Design review of a minibinder against a PIN domain nuclease

The target is a PIN domain nuclease from Bacteroidota, and the sequence used here may be one domain of a larger protein.

Target sequence: MKILLDTHVFIWFAEDDPRLPDEMKRIIEKPWHQVCVSYATFWKIALMVQSGELPASASITEMMEQTIDNGIEIVPLKLEHISRLGTLESHHEEIFERMLAAQALAENLIIVSDNPVYQAYGVPKLWSTPK

Starting binder, 63 residues: SEQEKLFKKIKNLIASISSGSAENQEEGQEELSRLIIEFDEKYGDDEQRKELFELFRDFYRNR

Backbone model:
Amino acid sequence: MKILLDTHVFIWFAEDDPRLPDEMKRIIEKPWHQVCVSYATFWKIALMVQSGELPASASITEMMEQTIDNGIEIVPLKLEHISRLGTLESHHEEIFERMLAAQALAENLIIVSDNPVYQAYGVPKLWSTPK
Amino acid sequence: SEQEKLFKKIKNLIASISSGSAENQEEGQEELSRLIIEFDEKYGDDEQRKELFELFRDFYRNR
């Protein structure tokens, strides 16, 4: 299965943050899944670092290299992704979530995220919290 | 087998949500996600995984 991490899930996974539920961490770590992260996620991270929302612990280039070294595929922006983005309704969401939805639809990816917007865009979404 | 029971439970839930008979569509989708995760935890290395995830993706694609 090809899965796409949303930006916060990627950050939590990379930092071993306990806000990522153990069940979701185990899904990401399974060897039979192809785990992906978007260039749009790195774009958002760069902006979050610039704004002070995230600490500058590593350069974007270093983060991308570490991602590849962990066996995670980085999904580039394709013309098809941009075209599909233009067809999605605005739900007062940030552009980055809409781009991830467009890429997931175009590439047949399942997203790992707690954001309900992906269901609104018709993107298959995996998320479970312990009760 | 327990694997076949879980697979059938997932298929039945998809059918229930698709027909609009579920009392709460969001609750149904949350339960579906939970069952998919359970299947992957227990049986994710089996080839039936591929059929299951196609059903999951098709459910969303056809909505």

The site on the target joins a stretch from Glu23 to His33 with a strand and adjoining loops from Gly122 to Lys131, along with nearby residues such as Met1, Ile110 and Gln119. The starting binder meets it with its second and third helices. All structures and outcomes here are computed, and none of the estimated effects on binding has been tested at the bench. Each candidate is made by editing the incumbent, the best binder so far.

1. Arg34Glu, Ile37Val, Lys50Asp and Phe56Tyr together score far above the starting design, and this candidate becomes the incumbent. On binder helix 2, Val37 keeps the isoleucine's contacts with target Met24, Ile27, Trp127 and Ser128 and adds Glu23 and Leu126, while binder Glu34 rests against target Ser128, which the arginine only grazes. On helix 3, Tyr56 gives up packing against target Ile110 and Leu126 but keeps Pro124 and gains a hydrogen bond to the Lys125 backbone. Binder Ser33 also bonds to that backbone, and position 50 has no lasting contact in either form. A smaller residue at 37 may let the helix settle closer while the new bonds fix its alignment, but no single edit can be given the credit.

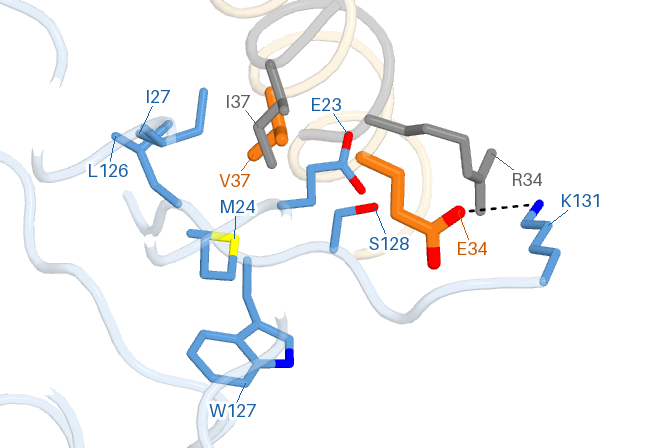
Ile37Val and Arg34Glu, with old side chains in gray, new ones in orange, and target residues including Met24, Ile27, Trp127 and Ser128 in blue. Only one of the repeated predictions is pictured each time, with dashes for its possible hydrogen bonds; the text counts only contacts that most of the models share.

2. With Ser33Phe, Val37Trp, Asp45Met and Arg61Ser, the candidate scores far below the incumbent. It cannot be placed reliably on the target, so only the old contacts offer clues. Binder Ser33 hydrogen-bonds to the backbone of target Lys125 and Trp127, which a phenylalanine side chain cannot do, and Val37 lies one helical turn away in close quarters. Two large rings here plausibly hold helix 2 off the surface. The other edits may also disturb contacts with target Trp32 and Asn108.

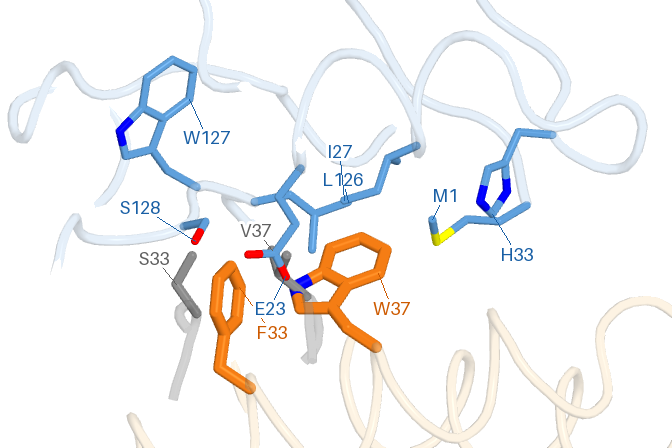
Val37Trp and Ser33Phe, shown with target residues including Ile27, His33, Leu126 and Trp127.

3. Glu34Tyr alone scores far below the incumbent. The tyrosine lies against target Ser128 as the glutamate does, but nearby binder Val37 loses its hold on target Glu23 and Trp127. The likely cost is indirect, with a bulky ring changing how helix 2 sits.

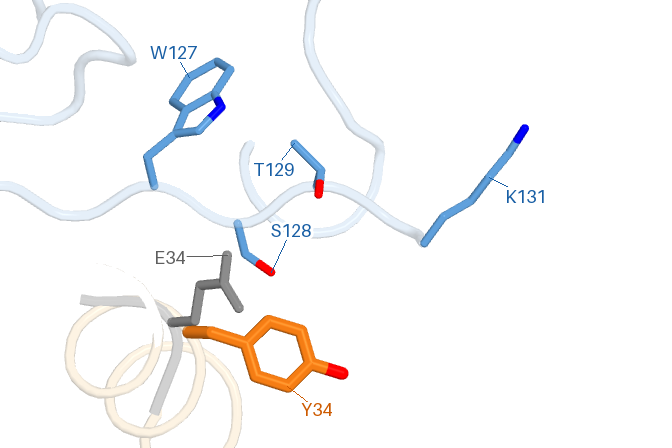
Glu34Tyr beside target Trp127, Ser128, Thr129 and Lys131.

4. The pair Ile36Gln and Tyr60Gln scores far below the incumbent and yields no trustworthy model of the complex. In the incumbent, Ile36 on helix 2 covers target Leu126, and Tyr60 on helix 3 spreads across target Gln119, Gly122, Val123 and Pro124. Flexible, polar glutamine is probably a poor substitute on these largely nonpolar surfaces, though the two losses cannot be separated.

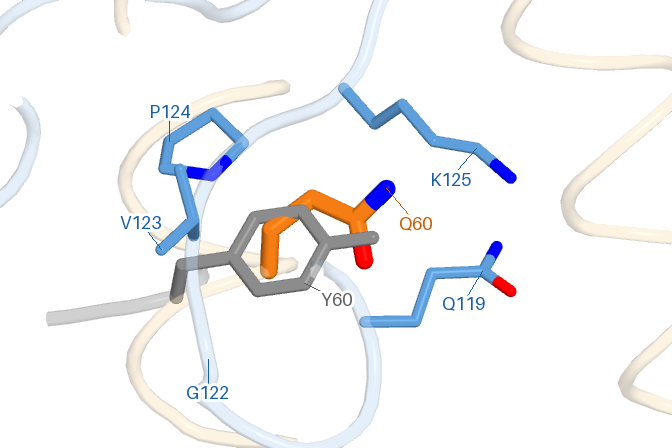
Tyr60Gln with target Gln119 and the loop from Gly122 to Lys125.

5. Leu13Val with Glu41Asp scores above the incumbent, and both edits are carried forward. Position 13, on helix 1, makes no sustained contact with the target before or after. On helix 2, Asp41 keeps the glutamate's salt bridges to target Arg26 and Lys30 and adds a hydrogen bond from its own backbone to Lys30. The shorter acid may draw this end of the helix closer, enough to offset a like charge near target Glu23 and the lost contact between binder Arg57 and target Asn108. An effect of Val13 through the binder's own fold is also possible.

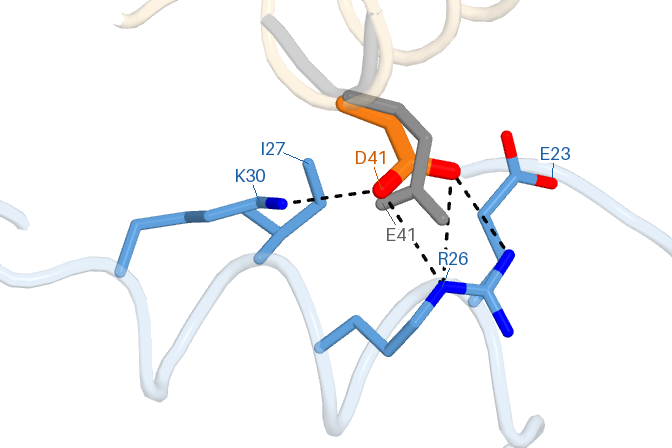
Glu41Asp among target Glu23, Arg26, Ile27 and Lys30.

6. A candidate carrying Ile36Glu, Val37Ala, Tyr56His and Arg57Gly scores far below the incumbent. Its position on the target is uncertain, but all four edits replace interface residues. A charge takes the place of the isoleucine on target Leu126, alanine shrinks the valine's broad footprint, histidine may not reach the target Lys125 backbone, and glycine removes the side chain lying on target Met1 and Ile110. Any or all of these could account for the drop.

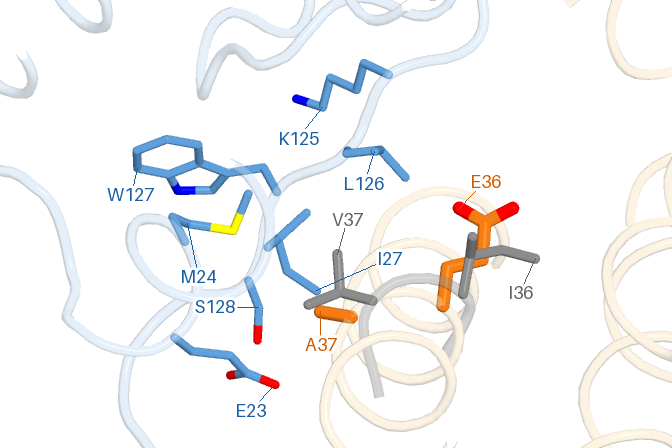
Val37Ala and Ile36Glu laid onto the earlier design's pose, with target residues including Met24, Ile27, Leu126 and Trp127.

7. Asp40Ser and Gly44Tyr score far below the incumbent. Binder Asp40, on helix 2, sits against target Ile27 and His33 and hydrogen-bonds to both Trp32 and His33, whereas serine makes neither bond and only brushes the surface. In the following loop, Tyr44 leans on target Trp32, but binder Asp45 loses its own contact with that ring. The missing hydrogen bonds are a likely cause, although the tyrosine may share the blame.

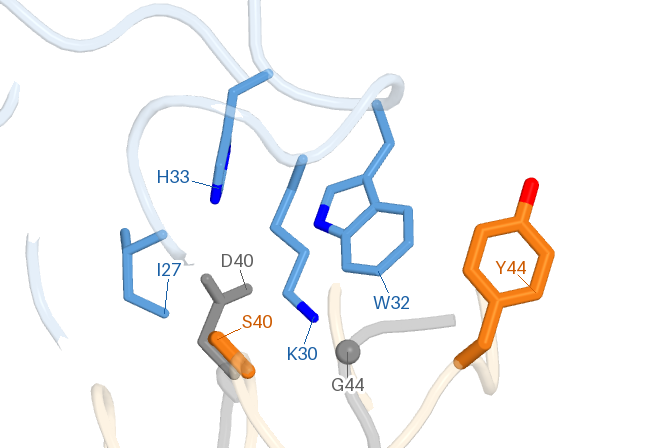
Asp40Ser and Gly44Tyr near target Ile27, Lys30, Trp32 and His33.

8. Combining Glu30Tyr, Asp40Arg, Gly44Val and Phe53Trp gives a candidate that scores far below the incumbent, with no dependable bound arrangement. Tyrosine cannot keep the salt bridge from binder Glu30 to target Lys125, and arginine puts a long cation where a short hydrogen-bond acceptor serves target Trp32 and His33. On helix 3, Phe53 nestles among target Met1, His33, Ile110 and Leu126, where tryptophan may be too large. Valine at 44 could also strain the binder's loop.

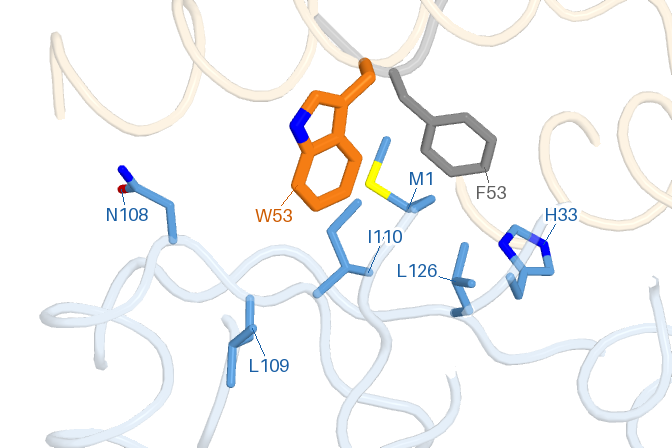
Phe53Trp laid onto the earlier design's pose, with target residues including Met1, His33, Ile110 and Leu126.

9. On its own, Asp40Thr scores far below the incumbent. Threonine still meets target Ile27 but loses the packing against His33 and the side-chain hydrogen bonds to Trp32 and His33. New bonds from the binder's Gly44 backbone to target Trp32 and from binder Arg63 to the target Gln119 backbone do not compensate. This isolates position 40 and, with the serine result, suggests that a hydroxyl cannot replace a carboxylate whose two oxygens can serve both rings.

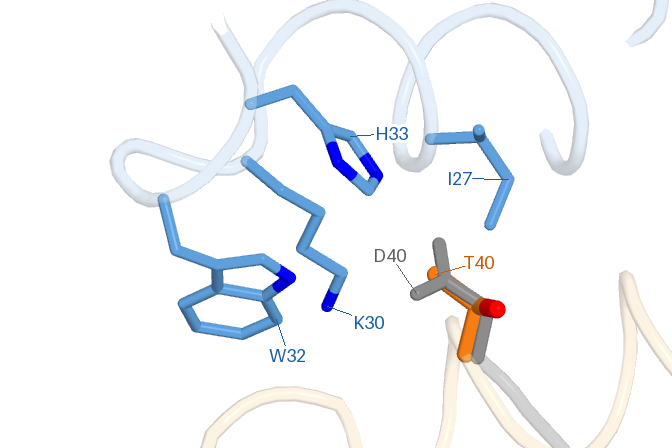
Asp40Thr facing target Ile27, Lys30, Trp32 and His33.

10. The set Glu26Ala, Glu30Lys, Arg57Gly and Tyr60Glu scores far below the incumbent. On helix 2, Ala26 gives up only a faint contact with target Pro116, while the charge reversal at 30 ends the salt bridge to target Lys125. On helix 3, Gly57 no longer reaches target Met1 or Ile110, and Glu60 retains only target Pro124 from the patch that the tyrosine covers. Reduced packing along helix 3 is a reasonable explanation, perhaps compounded by the lost charge pair and glycine's tendency to loosen helices.

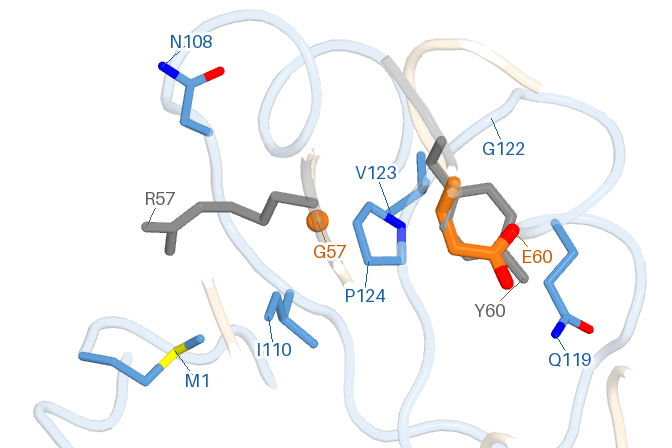
Tyr60Glu and Arg57Gly, with target residues including Met1, Ile110, Gln119 and Pro124.

11. The single edit Gln29Leu scores above the incumbent and is carried forward. Both residues lie against target Gln119 from helix 2, and the hydrogen bond from the binder's backbone to Gln119 disappears with the edit. Leucine may suit the methylene groups of that target side chain better, and it also favors a helix. Either effect could outweigh a hydrogen bond that has to compete with water.

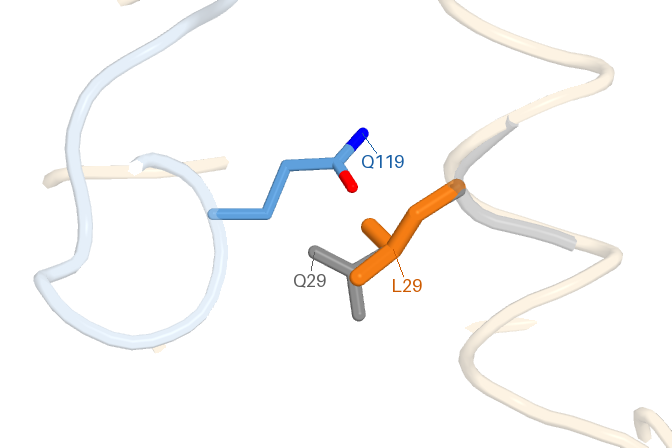
Gln29Leu next to target Gln119.

12. Lys5Ala and Asn12Asp score about level with the incumbent, which stays in place. Both positions are on helix 1, and neither the old nor the new residues engage the target consistently. The shift toward negative charge appears to matter little here.

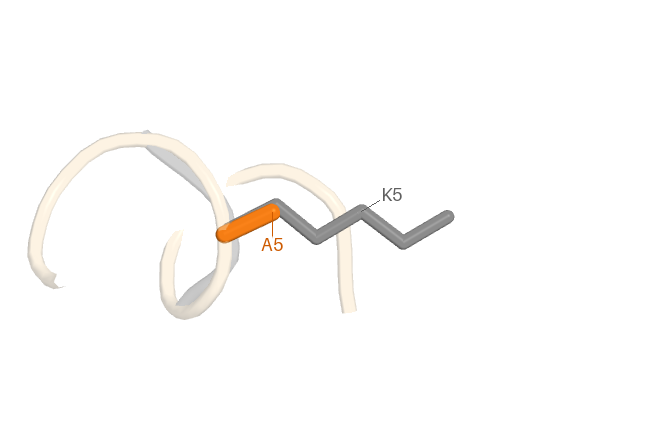
Lys5Ala, with no target residue near enough to draw.

13. With Glu26Gln and Phe53Gly, the candidate scores far below the incumbent. Binder Gln26 trades a glancing contact with target Pro116 for a hydrogen bond to target Gln119. Binder Gly53, however, only skims target Met1, vacating the space the phenyl ring fills among Met1, His33, Ile110 and Leu126. Binder Arg57 also loses target Met1, and binder Asp41 its backbone bond to target Lys30. Removal of the ring is the more probable cause, though it is not tested alone.

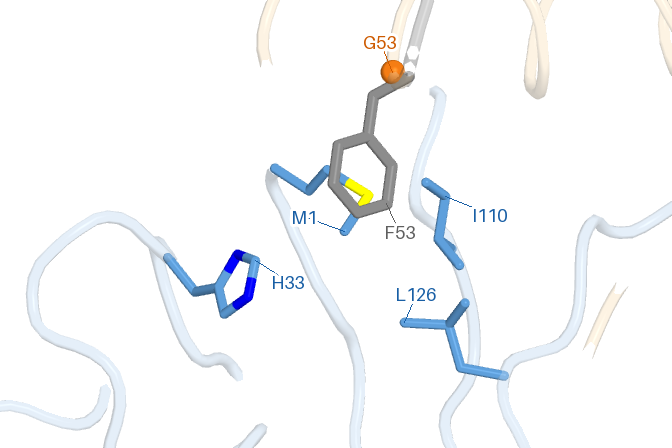
Phe53Gly amid target Met1, His33, Ile110 and Leu126.

14. Lys9Glu plus Ser16Ala scores roughly the same as the incumbent and is not kept. These helix 1 positions have no persistent target contact in either version. That even a charge reversal passes with little effect fits a mainly structural role for this helix.

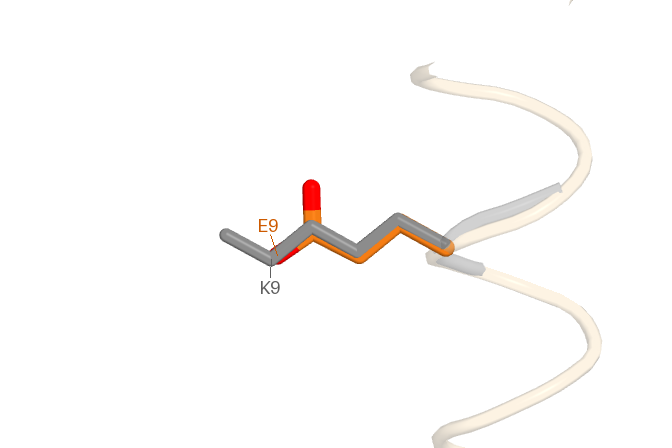
Lys9Glu on the binder, with no target residue within drawing range.

15. Arg61Lys scores about even with the incumbent, so the arginine remains. Either side chain, near the end of helix 3, makes only slight contact with target Asn108. Exchanging one long cation for another at the rim apparently changes little.

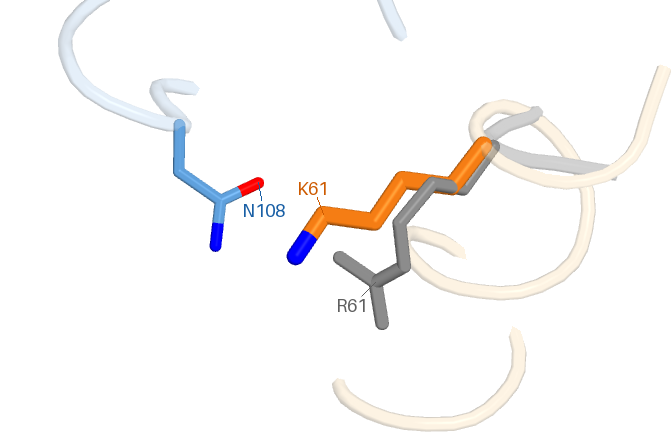
Arg61Lys alongside target Asn108.

16. Together, Glu30Gln, Val37Ile, Gly44Tyr and Arg49Val score far below the incumbent. Binder Gln30 gains a hydrogen bond to the target Trp127 backbone, and Tyr44 settles on target Trp32, but Val49 on helix 3 loses the arginine's contact with that ring. Binder Ile37 keeps the valine's partners except target Glu23. Along helix 2, Glu34 parts from target Ser128, Asp40 from target Ile27, and Asp41 loses its backbone bond to target Lys30. Added bulk at 37 or 44 may be shifting the helix, but neither edit is isolated.

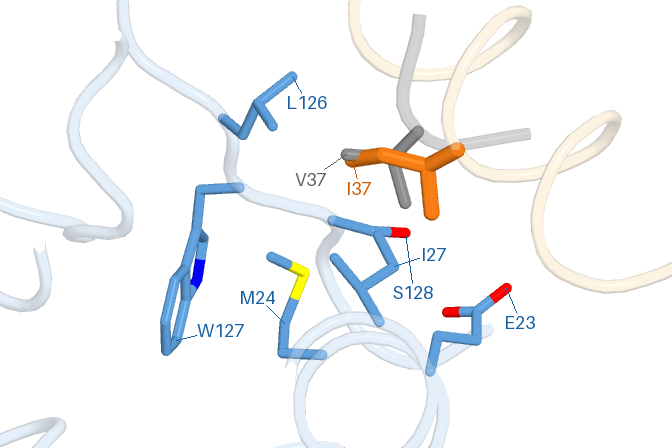
Val37Ile with target Glu23, Met24, Ile27 and Leu126 to Ser128.

The best design overall is candidate 11, which carries Leu13Val, Gln29Leu, Arg34Glu, Ile37Val, Glu41Asp, Lys50Asp and Phe56Tyr. It scores far above the start, and its interface is predicted with confidence.

Final sequence: SEQEKLFKKIKNVIASISSGSAENQEEGLEELSELIVEFDDKYGDDEQRDELFELYRDFYRNR

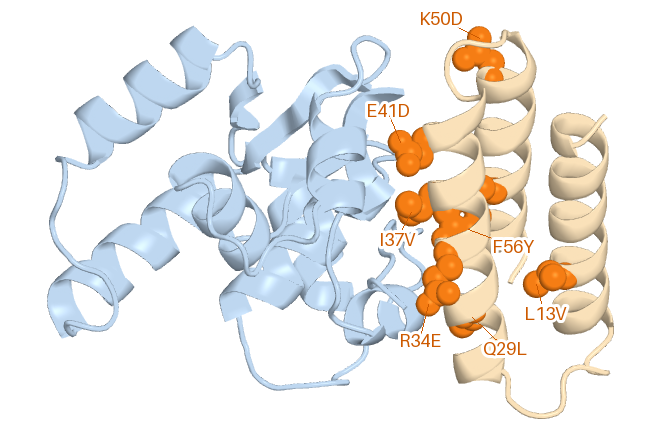
The whole final complex, with the target in pale blue, the binder in pale orange, and side chains that differ from the start as orange spheres.

Against this target, the predictions favor a helix 2 that lies close to the surface on compact side chains. The firmest evidence, from single edits, supports aspartate over threonine at binder position 40 for bonding to target Trp32 and His33, leucine over glutamine at 29 against target Gln119, and glutamate over tyrosine at 34, which in the final model also forms a salt bridge with target Lys131. Combined edits point less directly to serine at 33 for the target's backbone, isoleucine at 36 on target Leu126, valine at 37, and a short acid at 41 facing target Arg26 and Lys30.

On helix 3, the models favor aromatic coverage: Phe53 in the hollow around target Ile110, Tyr56 bonding to the target Lys125 backbone, and Tyr60 across the target's Gly122 to Pro124 loop. Long binder side chains at 49 and 57 add packing against target Trp32 and Met1, respectively. The predictions argue against bulky rings at binder positions 33, 34 and 37, polar replacements at 36 and 60, and glycine at 53 or 57, though most of these appear only in combination. Every candidate that replaces binder Gly44 also fares poorly, always alongside other edits. The tested changes at binder positions 5, 9, 12, 16 and 61 leave predicted binding about the same, making those the most reasonable places to adjust other properties.